Side-chain requirements of a minibinder against dCTP deaminase

A phenylalanine in a surface loop marks the binding site on the target, the dUMP-forming dCTP deaminase of Methanopyrus kandleri. The starting design, a 63-residue minibinder, sets both of its helices against this ring and extends across the neighbouring strands and loops. All structures and outcomes below come from a structural model, so they are plausible predictions that no measurement has confirmed.

Target sequence: MTVLSDRDIKRALEEGDIVVKPLEEEYLEEALGPASLDLRLGNEFVVFKTLHKPCIDPTVDAGENTERIVIDEDEEFVINPGELVLAVTHEWIEINAPDITGVLHGRSSLGRLGIQAHVEAGYVDPGWRGRLTLELVNFNPMPVKLRPGMRVVQIVFHRLSSPAERTYAESSGKYHGDERPSPSKMHLDFCRG

Starting design: SMNLSPEEVRRGLERALVLLQMLLARLEDDARRGEGGPPEYVAEEIRHTRAAIARVRERLAAM

Backbone model:
Amino acid sequence: MTVLSDRDIKRALEEGDIVVKPLEEEYLEEALGPASLDLRLGNEFVVFKTLHKPCIDPTVDAGENTERIVIDEDEEFVINPGELVLAVTHEWIEINAPDITGVLHGRSSLGRLGIQAHVEAGYVDPGWRGRLTLELVNFNPMPVKLRPGMRVVQIVFHRLSSPAERTYAESSGKYHGDERPSPSKMHLDFCRG
Amino acid sequence: SMNLSPEEVRRGLERALVLLQMLLARLEDDARRGEGGPPEYVAEEIRHTRAAIARVRERLAAM
């Protein structure tokens, strides 16, 4: 595999091999590194209703134990110590070429705030279409404010040595076409012995 | 400020520790199974998660 440079990423965007929406020209100038693209925090969050339950039962729809919160772009979301929250990237991502993949890296700025961020996809397969879900844990002893539009992850694109025979959609991916945060695989595993 | 009691802070940190340990276990399992992306990405996230756990343990010990 080879890493796409800034000019390769621009070409892939122009040709439609990679789609990033929204991707304003001014933002692209700031967010495009030599071999990476910064993605922003969206404005939708999922919090867990864990009042009297020891864990979320994966045999029951996790949606019954969650609350979806949508904030305005100029508002803040407060995450308390020990809270697990789902969020999404601002950007919708498509990989339309069978020989391109994306790898996600957390930004150190969240860690300095005491937020551990895990990207559920981690690895964006050819054929992926959707926003990327973030699992956020506040390990700071104080509440932390999050704002839509802050840069939270960066994506590095790789070219495969040959086109993939199996794409994300053909593999029945759980998050294909997602626009909103979904219950995370992390919390689905929470109840397993 | 939003004043959490020492007991509320302790409970929050204890919860965070559990969640981070579960994340670490998942990342280590993914690494063994070749899941979770290229090895350098998984290794980086493992290091960050371990560092977060160490910080939480240190704070809990100081309380």

The phenylalanine is target F139, and binder residues A16, L20, A52, R55 and V56 surround it. Each candidate is made from, and compared with, the best design so far, called the current lead. Edits always refer to the binder.

1. The edits L4F and L23H make predicted binding far weaker. In the starting design, loop residue L4 rests on target P81 and P143, while L23 in helix 1 lies against target Q116, H118 and M186. The edited binder cannot be placed reliably. A bulkier ring may fit the prolines badly, or histidine may be too polar, but the two effects cannot be separated.

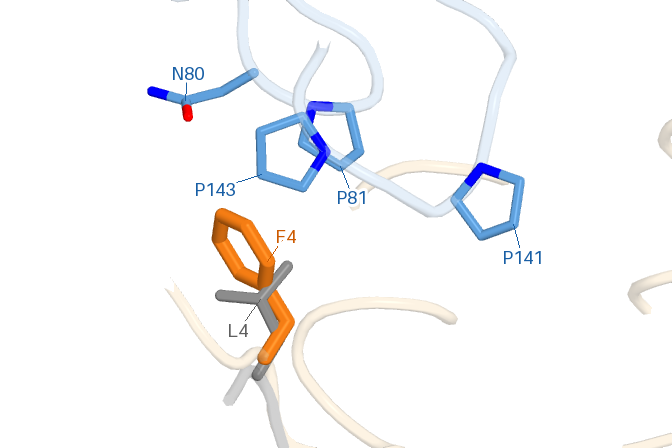
L4F beside target P81, P141 and P143, with the old side chain in gray, the new one in orange and target residues in blue. The close-ups each come from a single predicted structure, whose polar contacts are dashed; the description keeps to bonds found in a majority of the models.

2. With R15K and R55Q, the design is a better predicted binder and becomes the current lead. Lysine in helix 1 lies against target G82, as arginine did. In helix 2, glutamine gives up a hydrogen bond to the backbone of target G111 and only grazes F139. These contacts do not account for the improvement.

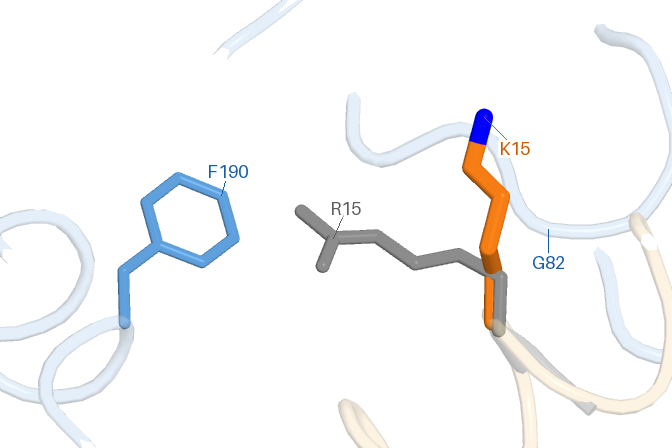
R15K with target G82 and F190.

3. Together, V18Q and E44T are expected to reduce affinity. Q18 in helix 1 reaches target F190, where valine had no stable partner, but T44 in helix 2 loses a light contact with target H105. Elsewhere, some contacts form, while binder L23 and T49 both disengage from target Q116. Loosening this central patch may outweigh the additions.

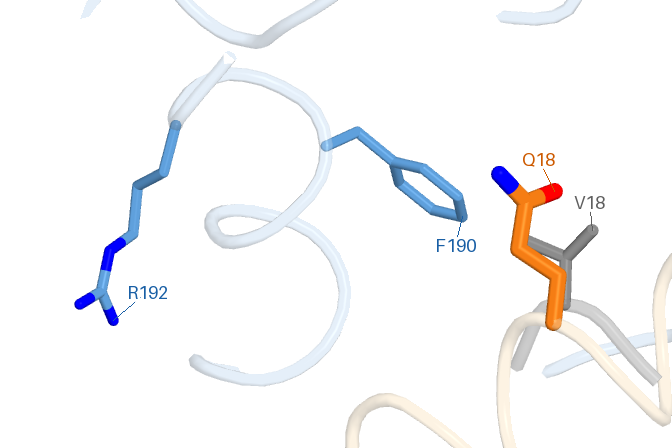
V18Q near target F190 and R192.

4. The candidate carrying E45N and T49N is expected to be a much weaker binder. In the current lead, these helix 2 residues form hydrogen bonds to target H118 and Q116, respectively. With two asparagines, no dependable binding arrangement emerges. Asparagine can also form hydrogen bonds, so reach and geometry presumably matter at one or both positions.

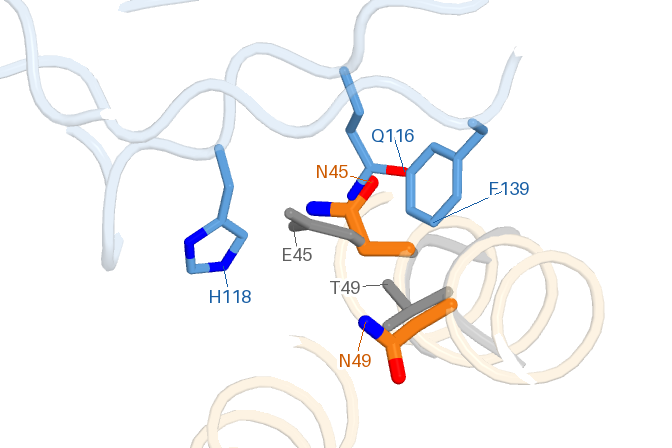
E45N and T49N with target Q116, H118 and F139, the old binder superimposed on the new pose.

5. Combining L19I and R26H in helix 1 is predicted to be harmful. L19 fits against target L84, V137 and F190, whereas isoleucine keeps only V137 and adds L188. R26 forms salt bridges with target E135 and D189, whereas histidine merely brushes K185. The binder also shifts position. Either the altered branching or the loss of a long cationic side chain could be responsible.

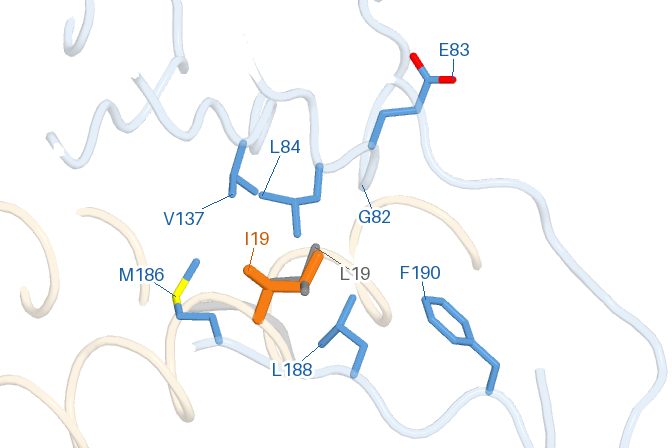
L19I among target L84, V137, L188 and F190.

6. G12F alone gives a far poorer predicted binder. G12 brings helix 1 close enough to target G82 for a hydrogen bond between the two backbones, and the phenylalanine variant finds no convincing placement. Such a close approach probably leaves no room for a large side chain.

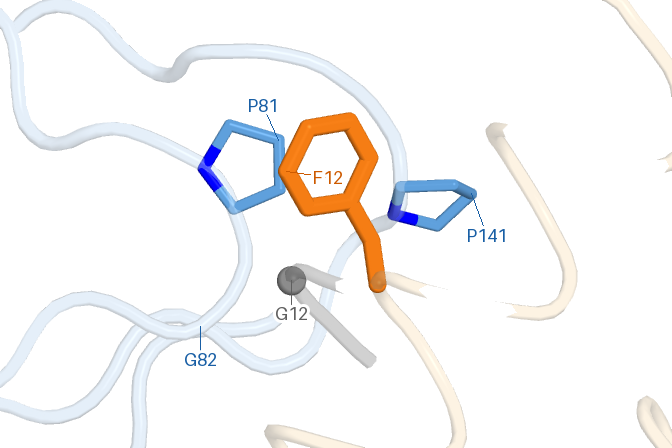
G12F beside target P81, G82 and P141.

7. After P38N and R59Y, predicted binding is stronger, and both edits are carried forward. In the loop between the helices, N38 keeps the contacts of proline with target V103 and Y123 and adds a hydrogen bond to the G122 backbone. Nearby, binder Y41 gains one to the backbone of target V119. Y59 in helix 2 rests on target P141, as arginine did. The new backbone bonds offer a plausible explanation, although this candidate isolates neither edit.

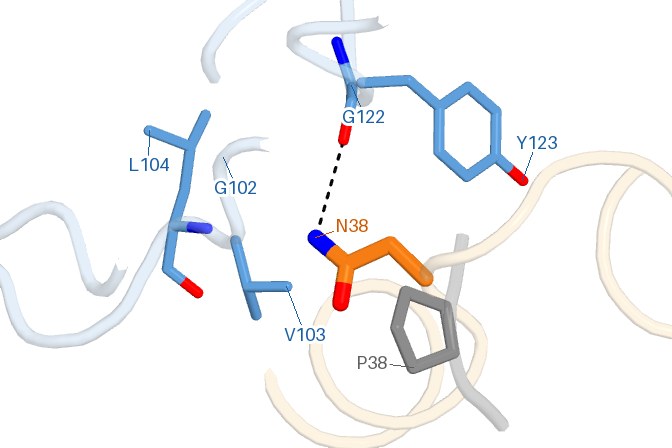
P38N with target V103, G122 and Y123.

8. The pair L19N and H48E is expected to reduce affinity sharply. The first edit puts a polar amide where leucine meets the hydrophobic target residues L84, V137 and F190. The second removes a helix 2 histidine that lies along target R107 and hydrogen-bonds to it. The resulting complex is too uncertain for its contacts to be read.

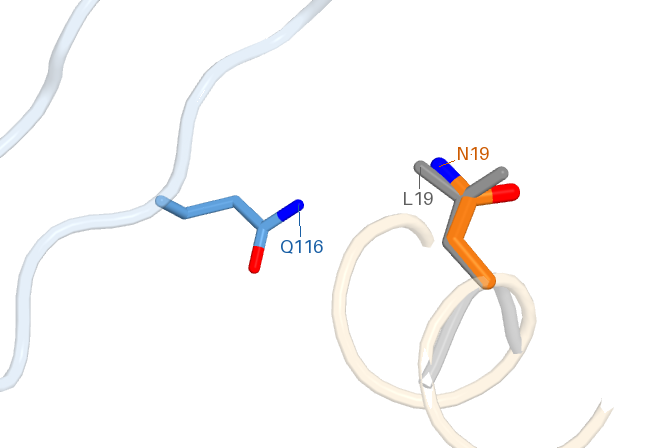
L19N with target Q116, the old binder overlaid on the new pose.

9. E45Q is predicted to be harmless but no improvement, so the current lead stands. Glutamate forms a salt bridge with target R107 and a hydrogen bond with H118, while glutamine bonds to Q116 instead. The charge therefore seems dispensable when a polar side chain of similar length can find a partner.

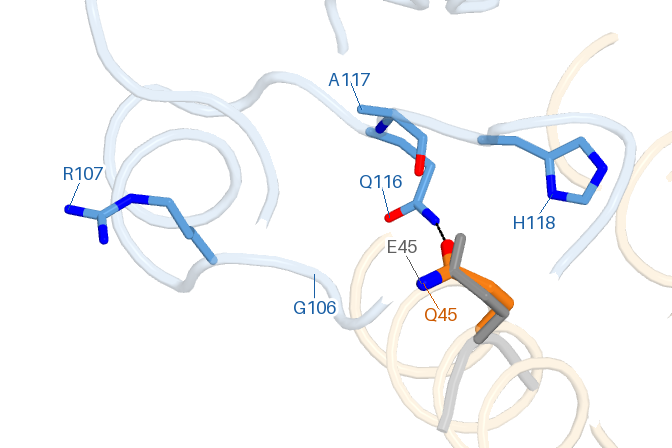
E45Q among target R107, Q116 and H118.

10. With E44H, the design is expected to be a weaker binder. Glutamate hydrogen-bonds to target H105, but histidine only skims H105 and G106. Binder R26 also loses its salt bridge to target D189. The shorter, stiffer side chain may be unable to reproduce the bond to H105.

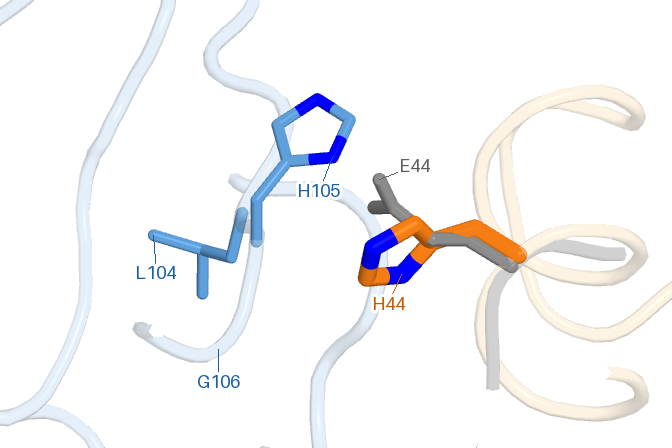
E44H beside target L104, H105 and G106.

11. N38I with Y41V probably makes a poorer predicted binder. Isoleucine leaves target V103 and Y123 for H158, and valine in helix 2 touches target V103 and H105 in place of L104 and G122. The hydrogen bonds to the backbones of target G122 and V119 both disappear. Neither new side chain has a polar group, which could explain a decline.

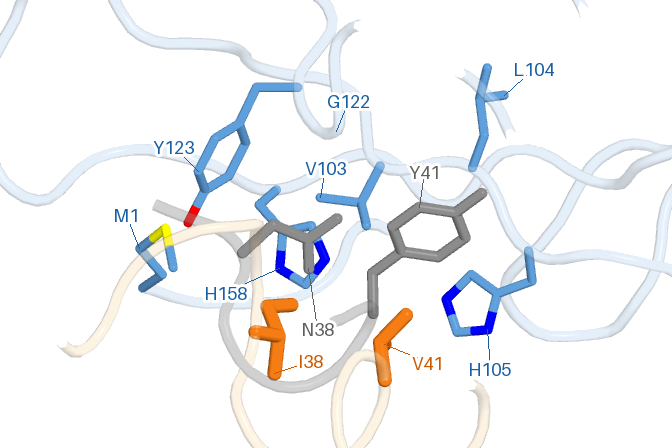
Y41V and N38I with target V103, H105, G122, Y123 and H158.

12. On its own, H48E is expected to enhance affinity, and it joins the current lead. Glutamate gives up the hydrogen bond to target R107 and makes only glancing contact with Q116, so the local contacts do not explain the gain. Farther away, binder M2 reaches target K145, and the backbone of binder N38 bonds to target Y123. This result points to L19N as the damaging edit in candidate 8.

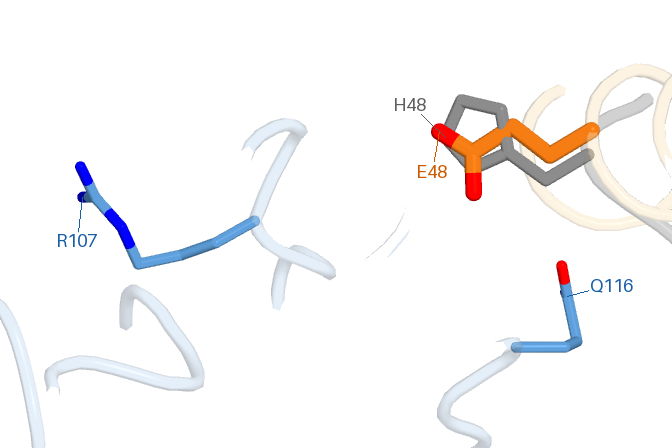
H48E with target R107 and Q116.

13. Under G12N and K15I, predicted binding is much weaker. Both original residues meet target G82, glycine through its backbone and lysine through packing, and the edited binder has no well-defined position. Crowding at position 12 would agree with candidate 6, although isoleucine may contribute.

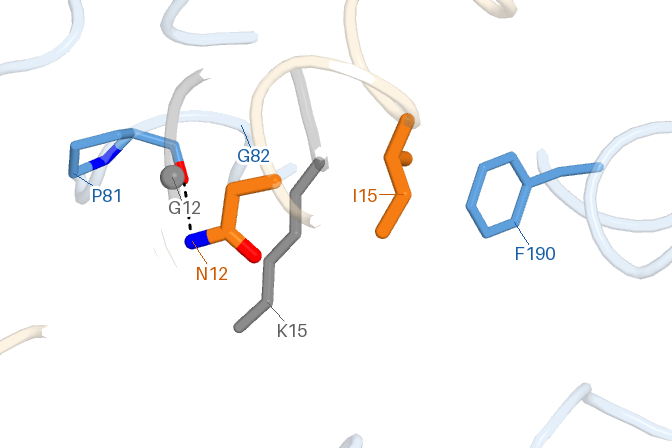
G12N and K15I near target P81, G82 and F190.

14. L19Q and N38D together are predicted to be very harmful. Q19 still touches target L84 and V137, but now presents an amide to nonpolar side chains. D38 keeps target V103 and loses Y123, while binder R26 trades its salt bridge with target E135 for one with D189. A polarity mismatch at position 19 would echo candidate 8, but the loop edit may share the blame.

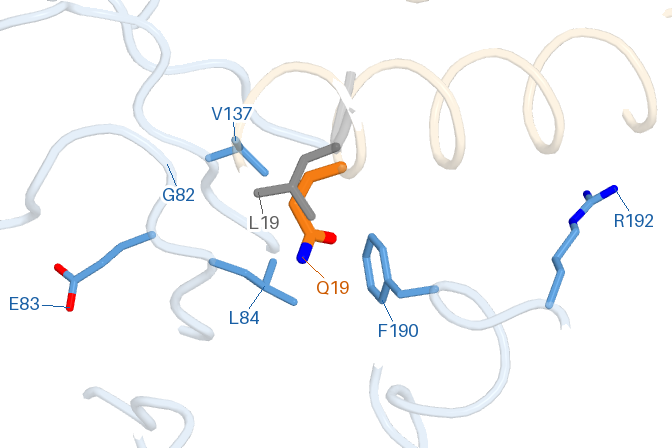
L19Q among target L84, V137 and F190.

15. E45Q combined with E48Q leaves predicted binding about the same, and neither edit is kept. Here Q45 preserves both the hydrogen bond and the packing with target H118. Q48, like the glutamate before it, stays at the fringe of the interface, near target G106, R107 and Q116. The benefit of H48E is thus unlikely to depend on negative charge.

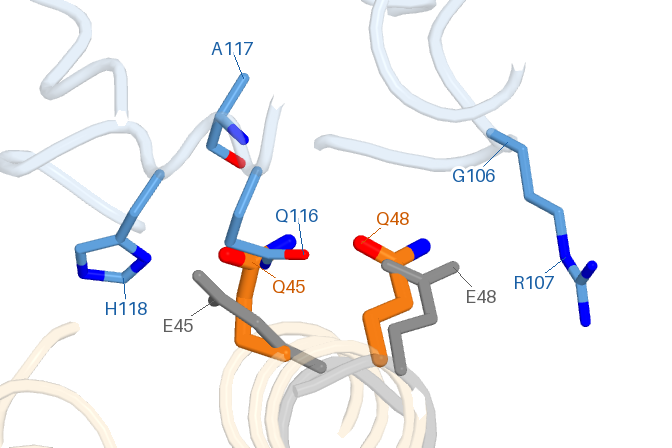
E45Q and E48Q with target R107, Q116 and H118.

16. The reversion Y59R is predicted to be neutral, and the current lead retains tyrosine. Either side chain lies on target P141, presumably because a ring and a long aliphatic stem can both cover a proline. This suggests that P38N supplies most of the gain in candidate 7, though the background now differs.

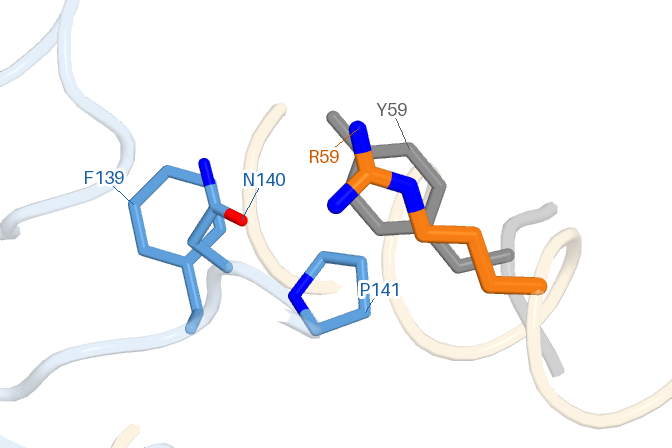
Y59R beside target F139, N140 and P141.

17. The design with N38H and V56W is a much poorer predicted binder. In the current lead, N38 sits against target V103 and Y123, and V56 in helix 2 against target F139. No trustworthy complex is obtained after the edits. Both enlarge a side chain, so crowding at either site is possible.

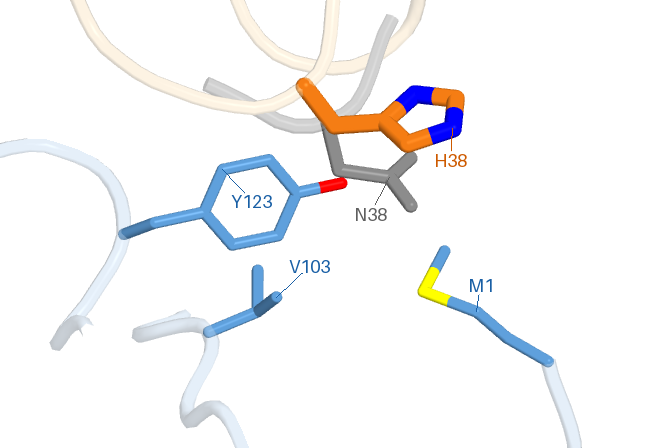
N38H near target M1, V103 and Y123.

18. M2R is expected to reduce affinity. Near the binder's amino terminus, methionine lies across target V78, P143 and K145, whereas arginine makes no lasting contact. Binder N38 also loses its hold on target V103 and Y123. A positive charge probably suits this largely nonpolar patch poorly, especially beside a lysine.

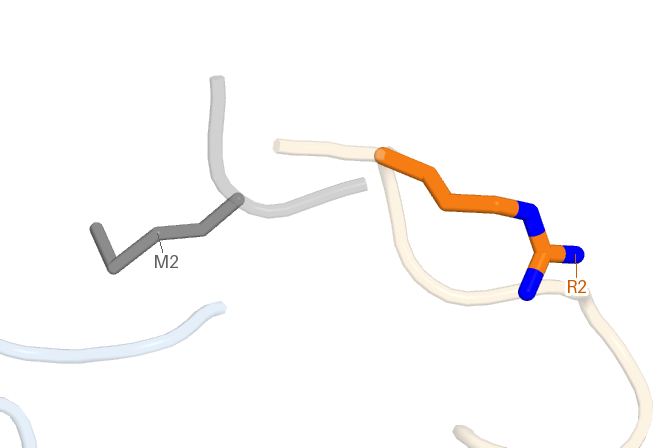
M2R, with the old binder superimposed on the new pose and no target residue near enough to draw.

The best design overall is candidate 12, which carries R15K, P38N, H48E, R55Q and R59Y. It is expected to be a far stronger binder than the starting design, and its interface is modelled with confidence.

Final design: SMNLSPEEVRRGLEKALVLLQMLLARLEDDARRGEGGNPEYVAEEIRETRAAIAQVREYLAAM

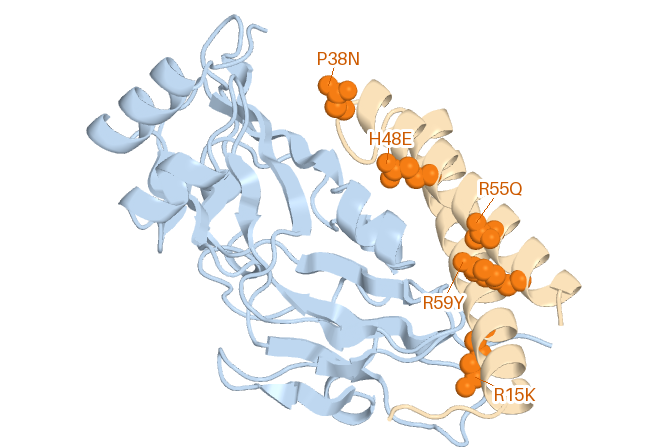
The whole final complex, with the target in pale blue, the binder in pale orange and side chains that differ from the start as orange spheres.

The predictions favor a binder that covers target F139, P141 and P143 with mostly nonpolar side chains. Binder A16, L20, A52, Q55 and V56 enclose the phenylalanine, while L4, V9, L13 and Y59 cover the prolines, although most of these positions are not tested singly. The clearest preferences are for glycine at binder position 12, against the backbone of target G82, and leucine at position 19, against target L84 and V137. Methionine at position 2 extends the nonpolar contact.

Across the rest of the site, the predictions favor polar side chains of suitable reach: glutamate over histidine at binder position 44, glutamate or glutamine at 45 and 48, and probably asparagine at 38, beside target Y123. Paired edits give more tentative support for keeping binder R26 opposite target E135, Y41 near H105, and T49 opposite Q116. Position 59 accepts tyrosine or arginine. The changes to avoid are bulk at position 12, a polar amide at 19, arginine at 2, and asparagines at both 45 and 49.